A binder for the DUF3016 domain-containing protein from Idiomarina faces a chemically mixed site. Strand backbone offers hydrogen bonds and nonpolar side chains offer surface to bury, but arginines and acidic residues lie among them, and covering a charge without supplying a partner is costly.

Target sequence: MRVQGILGTVLLAFSFSALAGTAEVSWKDVDSYTDIRPADGLKDRYQQKVMDNLTEHFQSLAEKLPEEQKLEITVTDVDLTGRLEPTFGRSTSNFVRIVREIDFPRMEFDYRLVGSAGEVLKEGQANVKNMSFNYDGLASRVRRNDLYFEEEMLTEWFEETLLNQPDE

Starting design, a 78-residue minibinder: MLEEVKELAEKNGFEPVEYDEDDDSVFVVLRLKDSEEPGIIIVIKRHKGDYFVDIYLLGPLAEALSEDLIRDIKELIQ

In silico complex, binder last:
């Protein structure tokens, strides 16, 4: 019996984070960002949720990199999707966000892609914005993920810059 | 709250074409009368008594015709 023969099935072996790249995300001077908070009453919680979710998204993208590579991101500005509008009433804790086609998000960050020996494989400054928009299935996507447009924007940047062969 | 949002949408010339509600959220997809494509998506979530509303305006026509609907939604949640 080729004892291992089945090994191949089992392995596959690609269930490990050790077989994939990683990302480290730092958030610099968050109070200076163009728009990362919806309102005063809940700004800290919303802001933290945004940072956590976008950090997780960068980490998920980095899993497409070879295991020895590390993507280092320093976020320097965020302009979230849409615009907050005033609400009625005496309470200021309700929020209404209006998303028009011109209100799609933008981010600025520095990035470094580091190899196994600590060498810098690619680095630069990114100023990204949502460049494409697909209405099919949009309702279910935005229902599940209020950061859908931000995450899609970062996915497109990652694929174009780090997977499709950098030009610089 | 779902029924109220649907009534406001119809009052303002929009047709609800997909919708759902659970304990803490309302979800509605609207089209303009005589349009076959969605024009507005409304997501209302409630957290600790506060409402968080996202209104997605899908194109210039939805933007142009949404003002009264947006006002009515703001009044609904106050």
């Amino acid at each position: 019996m080729r004892v291992q023969g089945i090994l191949g099935t089992v392995l596959l072996a690609f269930s490990f984070s050790a077989l994939a790249g990683t990302a480290e995300v730092s958030w610099k001077d968050v109070d200076s960002y163009t728009d990362i908070r919806p309102a005063d009453g809940l700004k800290d919680r919303y802001q933290q949720k945004v940072m956590d979710n976008l950090t997780e998204h960068f980490q998920s993208l980095a899993e497409k990199l070879p295991e020895e590579q590390k993507l280092e991101i320093t976020v320097t500005d965020v302009d979230l999707t849409g615009r907050l509008e005033p609400t009625f009433g005496r309470s200021t804790s309700n929020f209404v966000r209006i998303v028009r086609e011109i209100d799609f998000p933008r981010m600025e960050f520095d990035y470094r892609l580091v190899g196994s020996a600590g060498e810098v494989l690619k680095e630069g400054q990114a100023n990204v914005k949502n460049m494409s928009f697909n209405y099919d299935g949009l309702a279910s996507r935005v229902r599940r993920n209020d950061l859908y447009f931000e995450e899609e924007m970062l996915t497109e940047w990652f694929e174009e810059t780090l997977l499709n062969q950098p030009d610089e | 709250m779902l029924e109220e949002v649907k009534e406001l949408a119809e009052k303002n010339g929009f047709e609800p074409v997909e919708y759902d509600e659970d304990d803490d959220s309302v979800f509605v997809v609207l089209r303009l009368k005589d349009s076959e494509e969605p024009g507005i998506i409304i997501v209302i979530k409630r957290h600790k008594g506060d409402y968080f509303v996202d209104i997605y305006l899908l194109g210039p026509l939805a933007e142009a015709l949404s003002e009264d609907l947006i006002r009515d939604i703001k009044e609904l949640i106050q």

The binder's fourth strand paired with the target's backbone at F95, R97 and V99. Its neighboring strands faced the target helix carrying L138 to R143, and its second helix reached target F88. Every structure and effect on binding described here is a computed estimate, plausible but never measured.

## Design 1: G49->A

Binder G49, in a loop, only grazed target N94. Alanine made no appreciable difference in silico and grazed the same residue, so its methyl group apparently found little to bury. The starting sequence remained the working design.

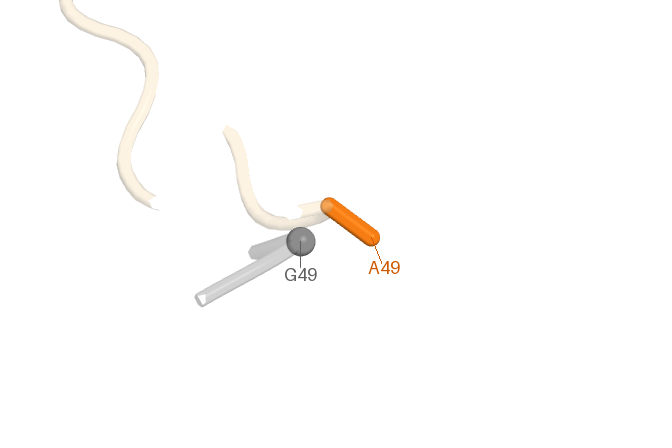
G49->A, with no target residue near enough to draw; close-ups show old side chains in gray, new ones in orange and target residues in blue. The close-ups each come from a single predicted structure, whose polar contacts are dashed; the description keeps to bonds found in a majority of the models.

## Design 2: R71->Q

R71, on the binder's second helix, lay against target F88. The glutamine version ranked about level and was not kept. Q71 had no lasting contact, and binder K74, E75 and Q78 also left F88, which suggests that covering this ring contributed little.

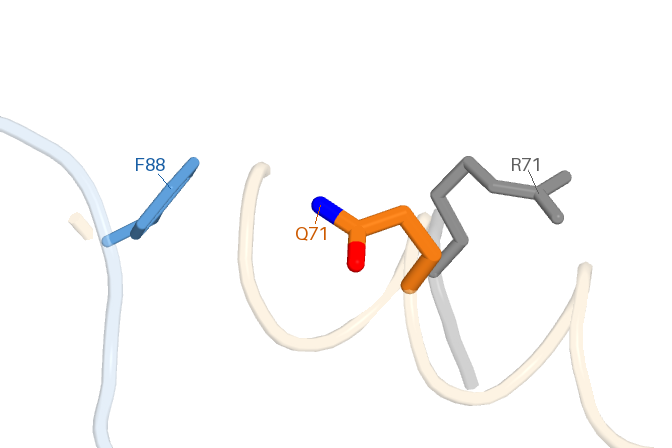
R71->Q beside target F88.

## Design 3: K45->R/V53->A

Binder K45, on the third strand, just brushed target R143. V53, on the pairing strand, made backbone hydrogen bonds with target F95 and R97 and touched V96.

The pair outperformed the start in silico and became the working design. A53 preserved valine's contacts, while binder R45 hydrogen-bonded to the backbone of target V142 and R143 and lay against D146. Arginine's branched tip suits backbone carbonyls and may explain the gain, though the mutations were not separated.

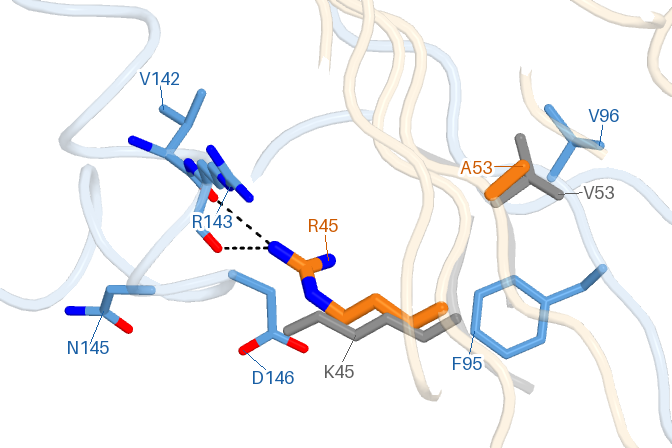
K45->R/V53->A with target F95, V96, V142, R143 and D146.

## Design 4: I41->H/K74->T

I41, on the binder's third strand, nestled against target L138, A139 and V142. K74, on the second helix, formed a salt bridge with target E85 and stretched along T87, F88 and V96.

This was a far poorer predicted binder and was dropped. H41 retained only target L138, and T74 only V96. A polar ring probably fits the greasy patch badly, and threonine lacks lysine's reach and charge, so either could have contributed.

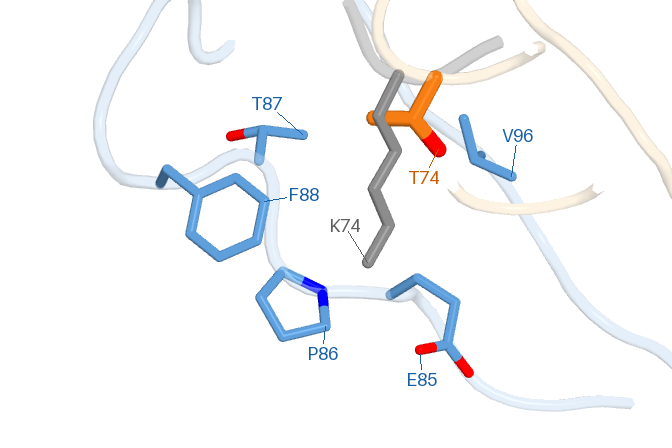
K74->T with target E85, T87, F88 and V96.

## Design 5: I41->A

Here binder I41 alone was replaced, at its seat against target L138, A139 and V142. The mutation was predicted to impair binding, and isoleucine stayed. Alanine scarcely reached L138, and a new salt bridge from binder D22 to target R143 did not compensate. The patch seems to need nonpolar bulk.

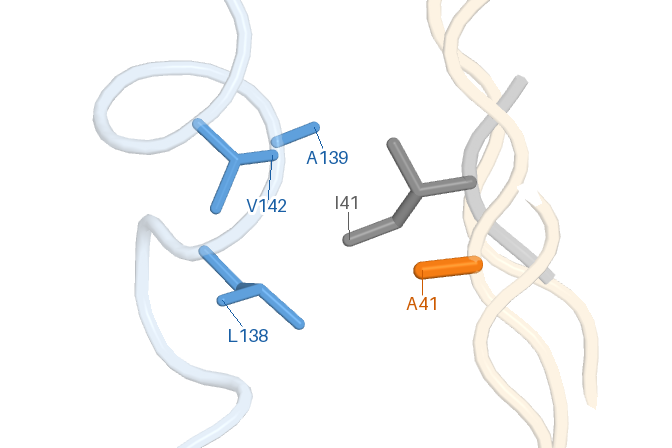
I41->A facing target L138, A139 and V142.

## Design 6: R45->Q/Y56->F

Binder R45 was hydrogen-bonded to the backbone of target V142 and R143. Y56, on the pairing strand, rested against target V99, V142 and F149 and hydrogen-bonded to R97.

The combination ranked lower and was set aside. Q45 still touched target D146 but lost the backbone bonds, while F56 kept the nonpolar contacts without the bond to R97. Both gave up polar interactions, leaving the cost hard to assign.

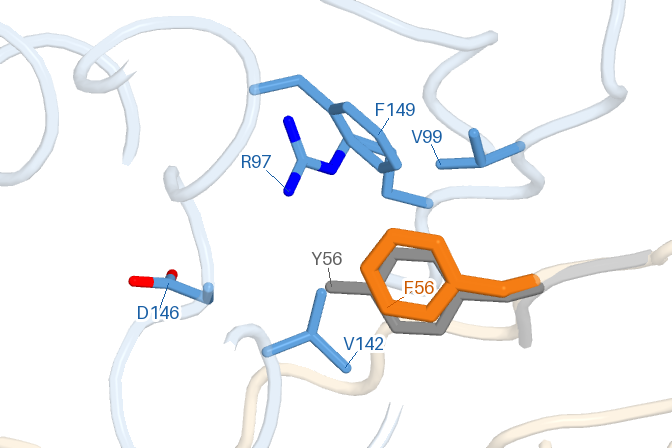
Y56->F among target R97, V99, V142, D146 and F149.

## Design 7: Y56->M

This mutation changed only binder Y56, the ring lying between target R97 and the nonpolar V99, V142 and F149. Methionine underperformed in silico, so tyrosine was retained. M56 reached the same nonpolar residues but could not bond to R97, and binder I41 lost touch with target V142. The missing hydroxyl, a looser fit from the flexible chain, or both may be responsible.

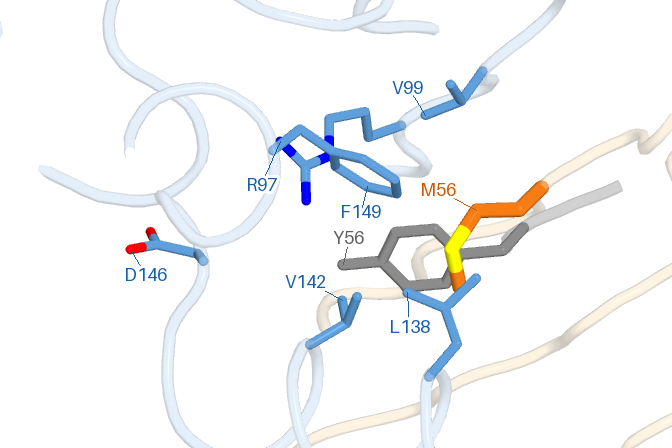
Y56->M with target R97, V99, V142 and F149.

## Design 8: F52->W

F52, on the binder's pairing strand, contacted target L42 and F95. Tryptophan was predicted to improve binding and joined the working design. It kept target F95, traded L42 for Y46 and K49, and hydrogen-bonded to the backbone of S93. The larger ring likely helped by covering more surface while offering an NH that phenylalanine lacks.

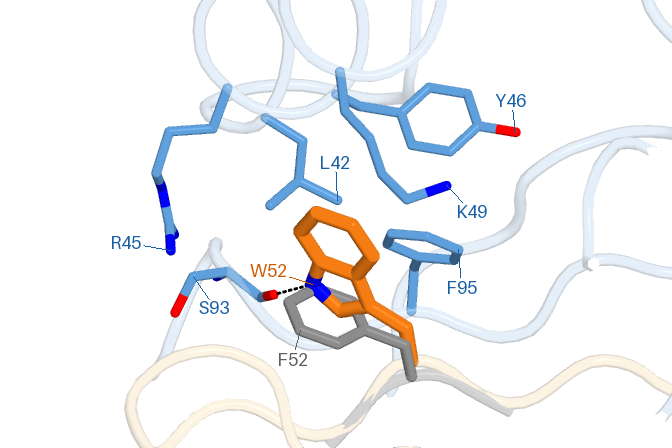
F52->W with target L42, Y46, K49, S93 and F95.

## Design 9: R46->K/A53->V

Binder R46, on the third strand, had no consistent partner. A53 paired with the backbone of target F95 and R97 and touched V96.

The ranking hardly moved, and neither mutation was adopted. K46 also found no partner, and V53 repeated alanine's contacts. Position 53 seems to accept either residue, which points toward the arginine as the useful part of design 3. Binder Y56 lost its bond to target R97 without evident cost, so that bond alone may not explain design 7.

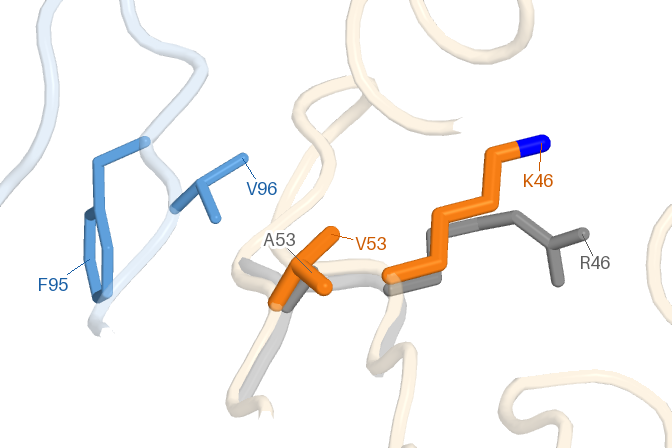
R46->K/A53->V near target F95 and V96.

## Design 10: D54->N/L58->R

D54, on the binder's pairing strand, formed a salt bridge with target R97 but also sat near the like charge of D146. L58, in the loop after that strand, touched target Y135.

Together the mutations gave a better predicted binder, and both were carried forward. N54 hydrogen-bonded to target R97 and D146, while R58 formed a salt bridge with E101 and lay along Y135 and L138. Binder R45 gained a salt bridge to target D146, and binder L57 extended the backbone pairing to target E101. A neutral amide can serve neighbors of opposite charge, so relief of repulsion is one plausible cause, and the added contacts around position 58 are another.

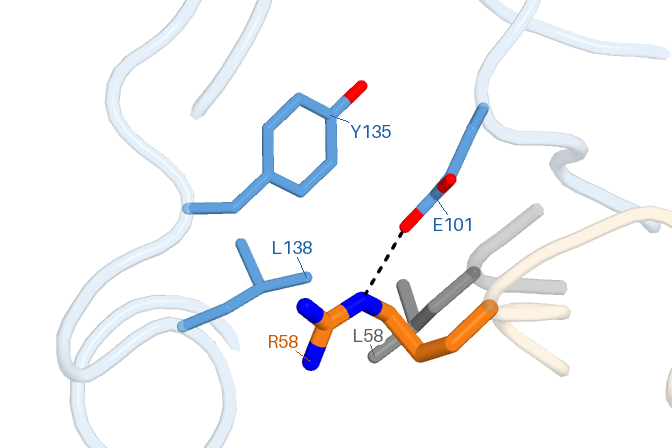
L58->R with target E101, Y135 and L138.

## Design 11: F27->Y

F27, on the binder's second strand, leaned on target A139 and R143. Tyrosine was expected neither to help nor to hurt, and was not kept. Its ring made the same contacts, and the hydroxyl apparently found no partner.

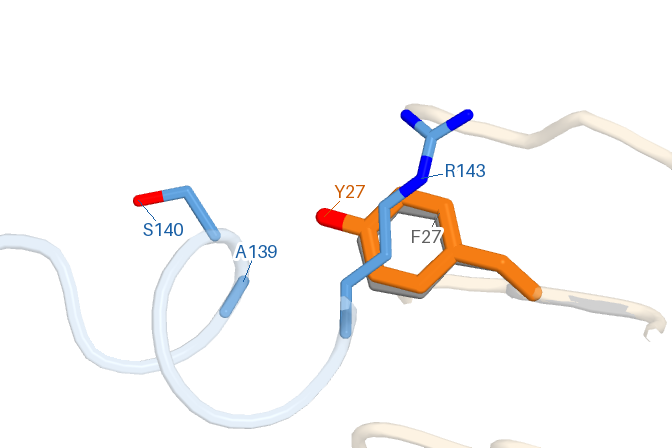
F27->Y beside target A139, S140 and R143.

## Design 12: R58->Q

This mutation replaced the binder arginine that bridged to target E101 and lay along Y135 and L138. The result ranked about the same, so R58 stayed. Q58 only skimmed target E101 and L138, and the backbone bond from binder L57 to E101 disappeared. Those contacts seem dispensable, making N54 the likelier source of the gain in design 10.

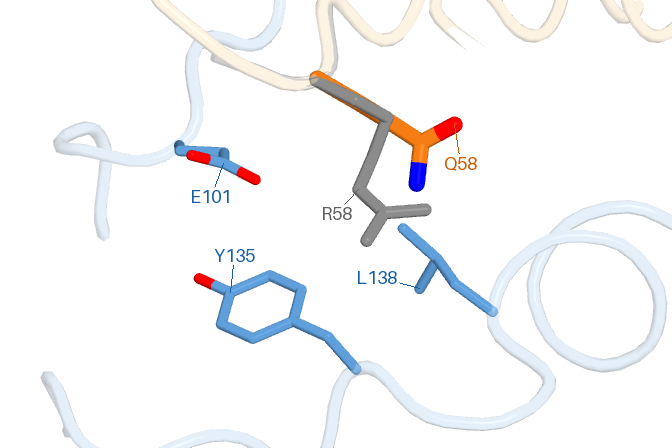
R58->Q with target E101, Y135 and L138.

## Design 13: Y51->H/I55->W

Both positions lay on the binder's pairing strand. The backbone of Y51 bonded to target N94 and F95, while I55 paired with target R97 and V99 and touched V96.

The design ranked far lower and was discarded. The binder shifted on the target, and H51 lost its backbone bonds, merely brushing target D40. W55 stayed paired but contacted target I98 instead of V96. Its bulk may have displaced the strand, although the histidine could also be responsible.

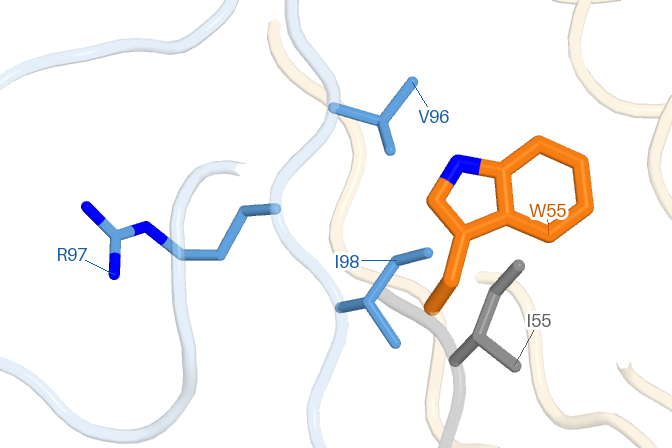
I55->W against target V96, R97 and I98.

## Design 14: I41->A/K48->H

Binder I41 still covered target L138, A139 and V142, and K48, in a loop, touched the target's R45. The double mutant underperformed by a wide margin in silico and was not kept.

H48 maintained lysine's contact, but A41 hardly reached target V142. Hydrogen bonds from binder N54 to target D146 and from binder L57 to target E101 were also lost. Design 5 makes the alanine a likely cause, but the contacts do not clearly explain the larger drop here.

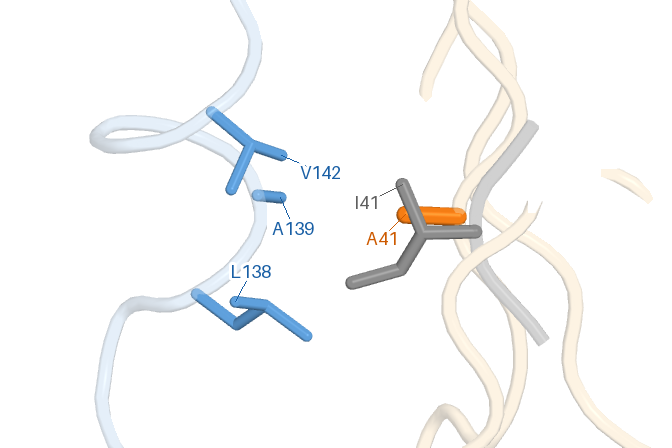
I41->A opposite target L138, A139 and V142.

## Design 15: V43->H/Q78->L

V43, on the binder's third strand, lightly touched target V142, R143 and D146. The terminal Q78 made similarly faint contact with target T87, F88, G89 and N94.

Predicted binding was essentially unchanged, and the working design stood. H43 hydrogen-bonded to the backbone of target V142 and met R143, while L78 settled against target N94, F95 and V96. Binder R45, N54 and L57 lost hydrogen bonds to target R143, D146 and E101 respectively, so gains and losses may have cancelled.

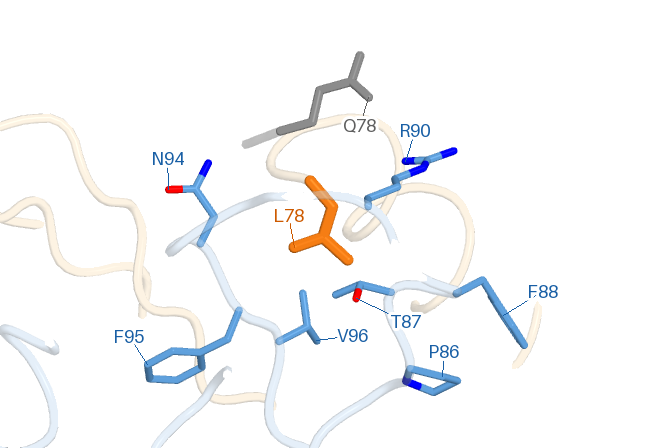
Q78->L with target F88, N94, F95 and V96.

## What this target wants

Design 10 was the best overall, carrying K45->R/F52->W/V53->A/D54->N/L58->R. It ranked far higher than the start, with a confidently predicted interface.

Final sequence: MLEEVKELAEKNGFEPVEYDEDDDSVFVVLRLKDSEEPGIIIVIRRHKGDYWANIYLRGPLAEALSEDLIRDIKELIQ

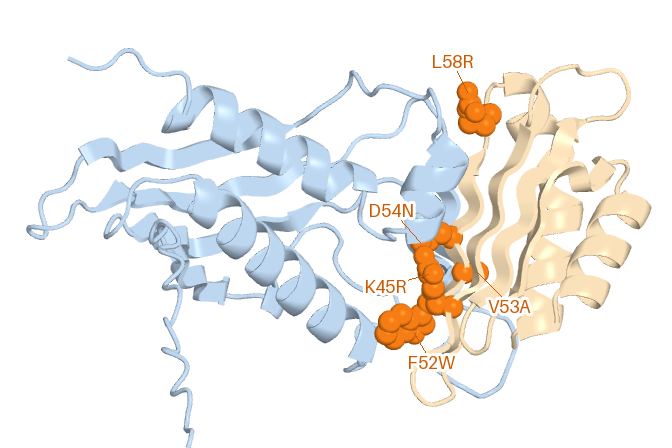
The final complex, with the target in pale blue, the binder in pale orange and side chains that differ from the start as orange spheres.

The predictions favor a binder strand, positions 51 to 57, paired with the target's backbone from F95 onward. Along it, they favor tryptophan at 52 to span target Y46, K49 and F95, and tyrosine at 56 against target V99, V142 and F149. A neutral amide at 54 probably suits the space between target R97 and D146 better than an acid. On the adjacent binder strand, the preference is for a sizable nonpolar residue at 41 and probably arginine at 45, within reach of the target's R143 backbone and D146.

Binder positions 27, 49, 53, 58 and 71 tolerated the substitutions tried. The changes to avoid, by these predictions, are shrinking I41, replacing Y56 with methionine, and the pairs I41->H/K74->T, R45->Q/Y56->F and Y51->H/I55->W, whose individual costs remain unresolved.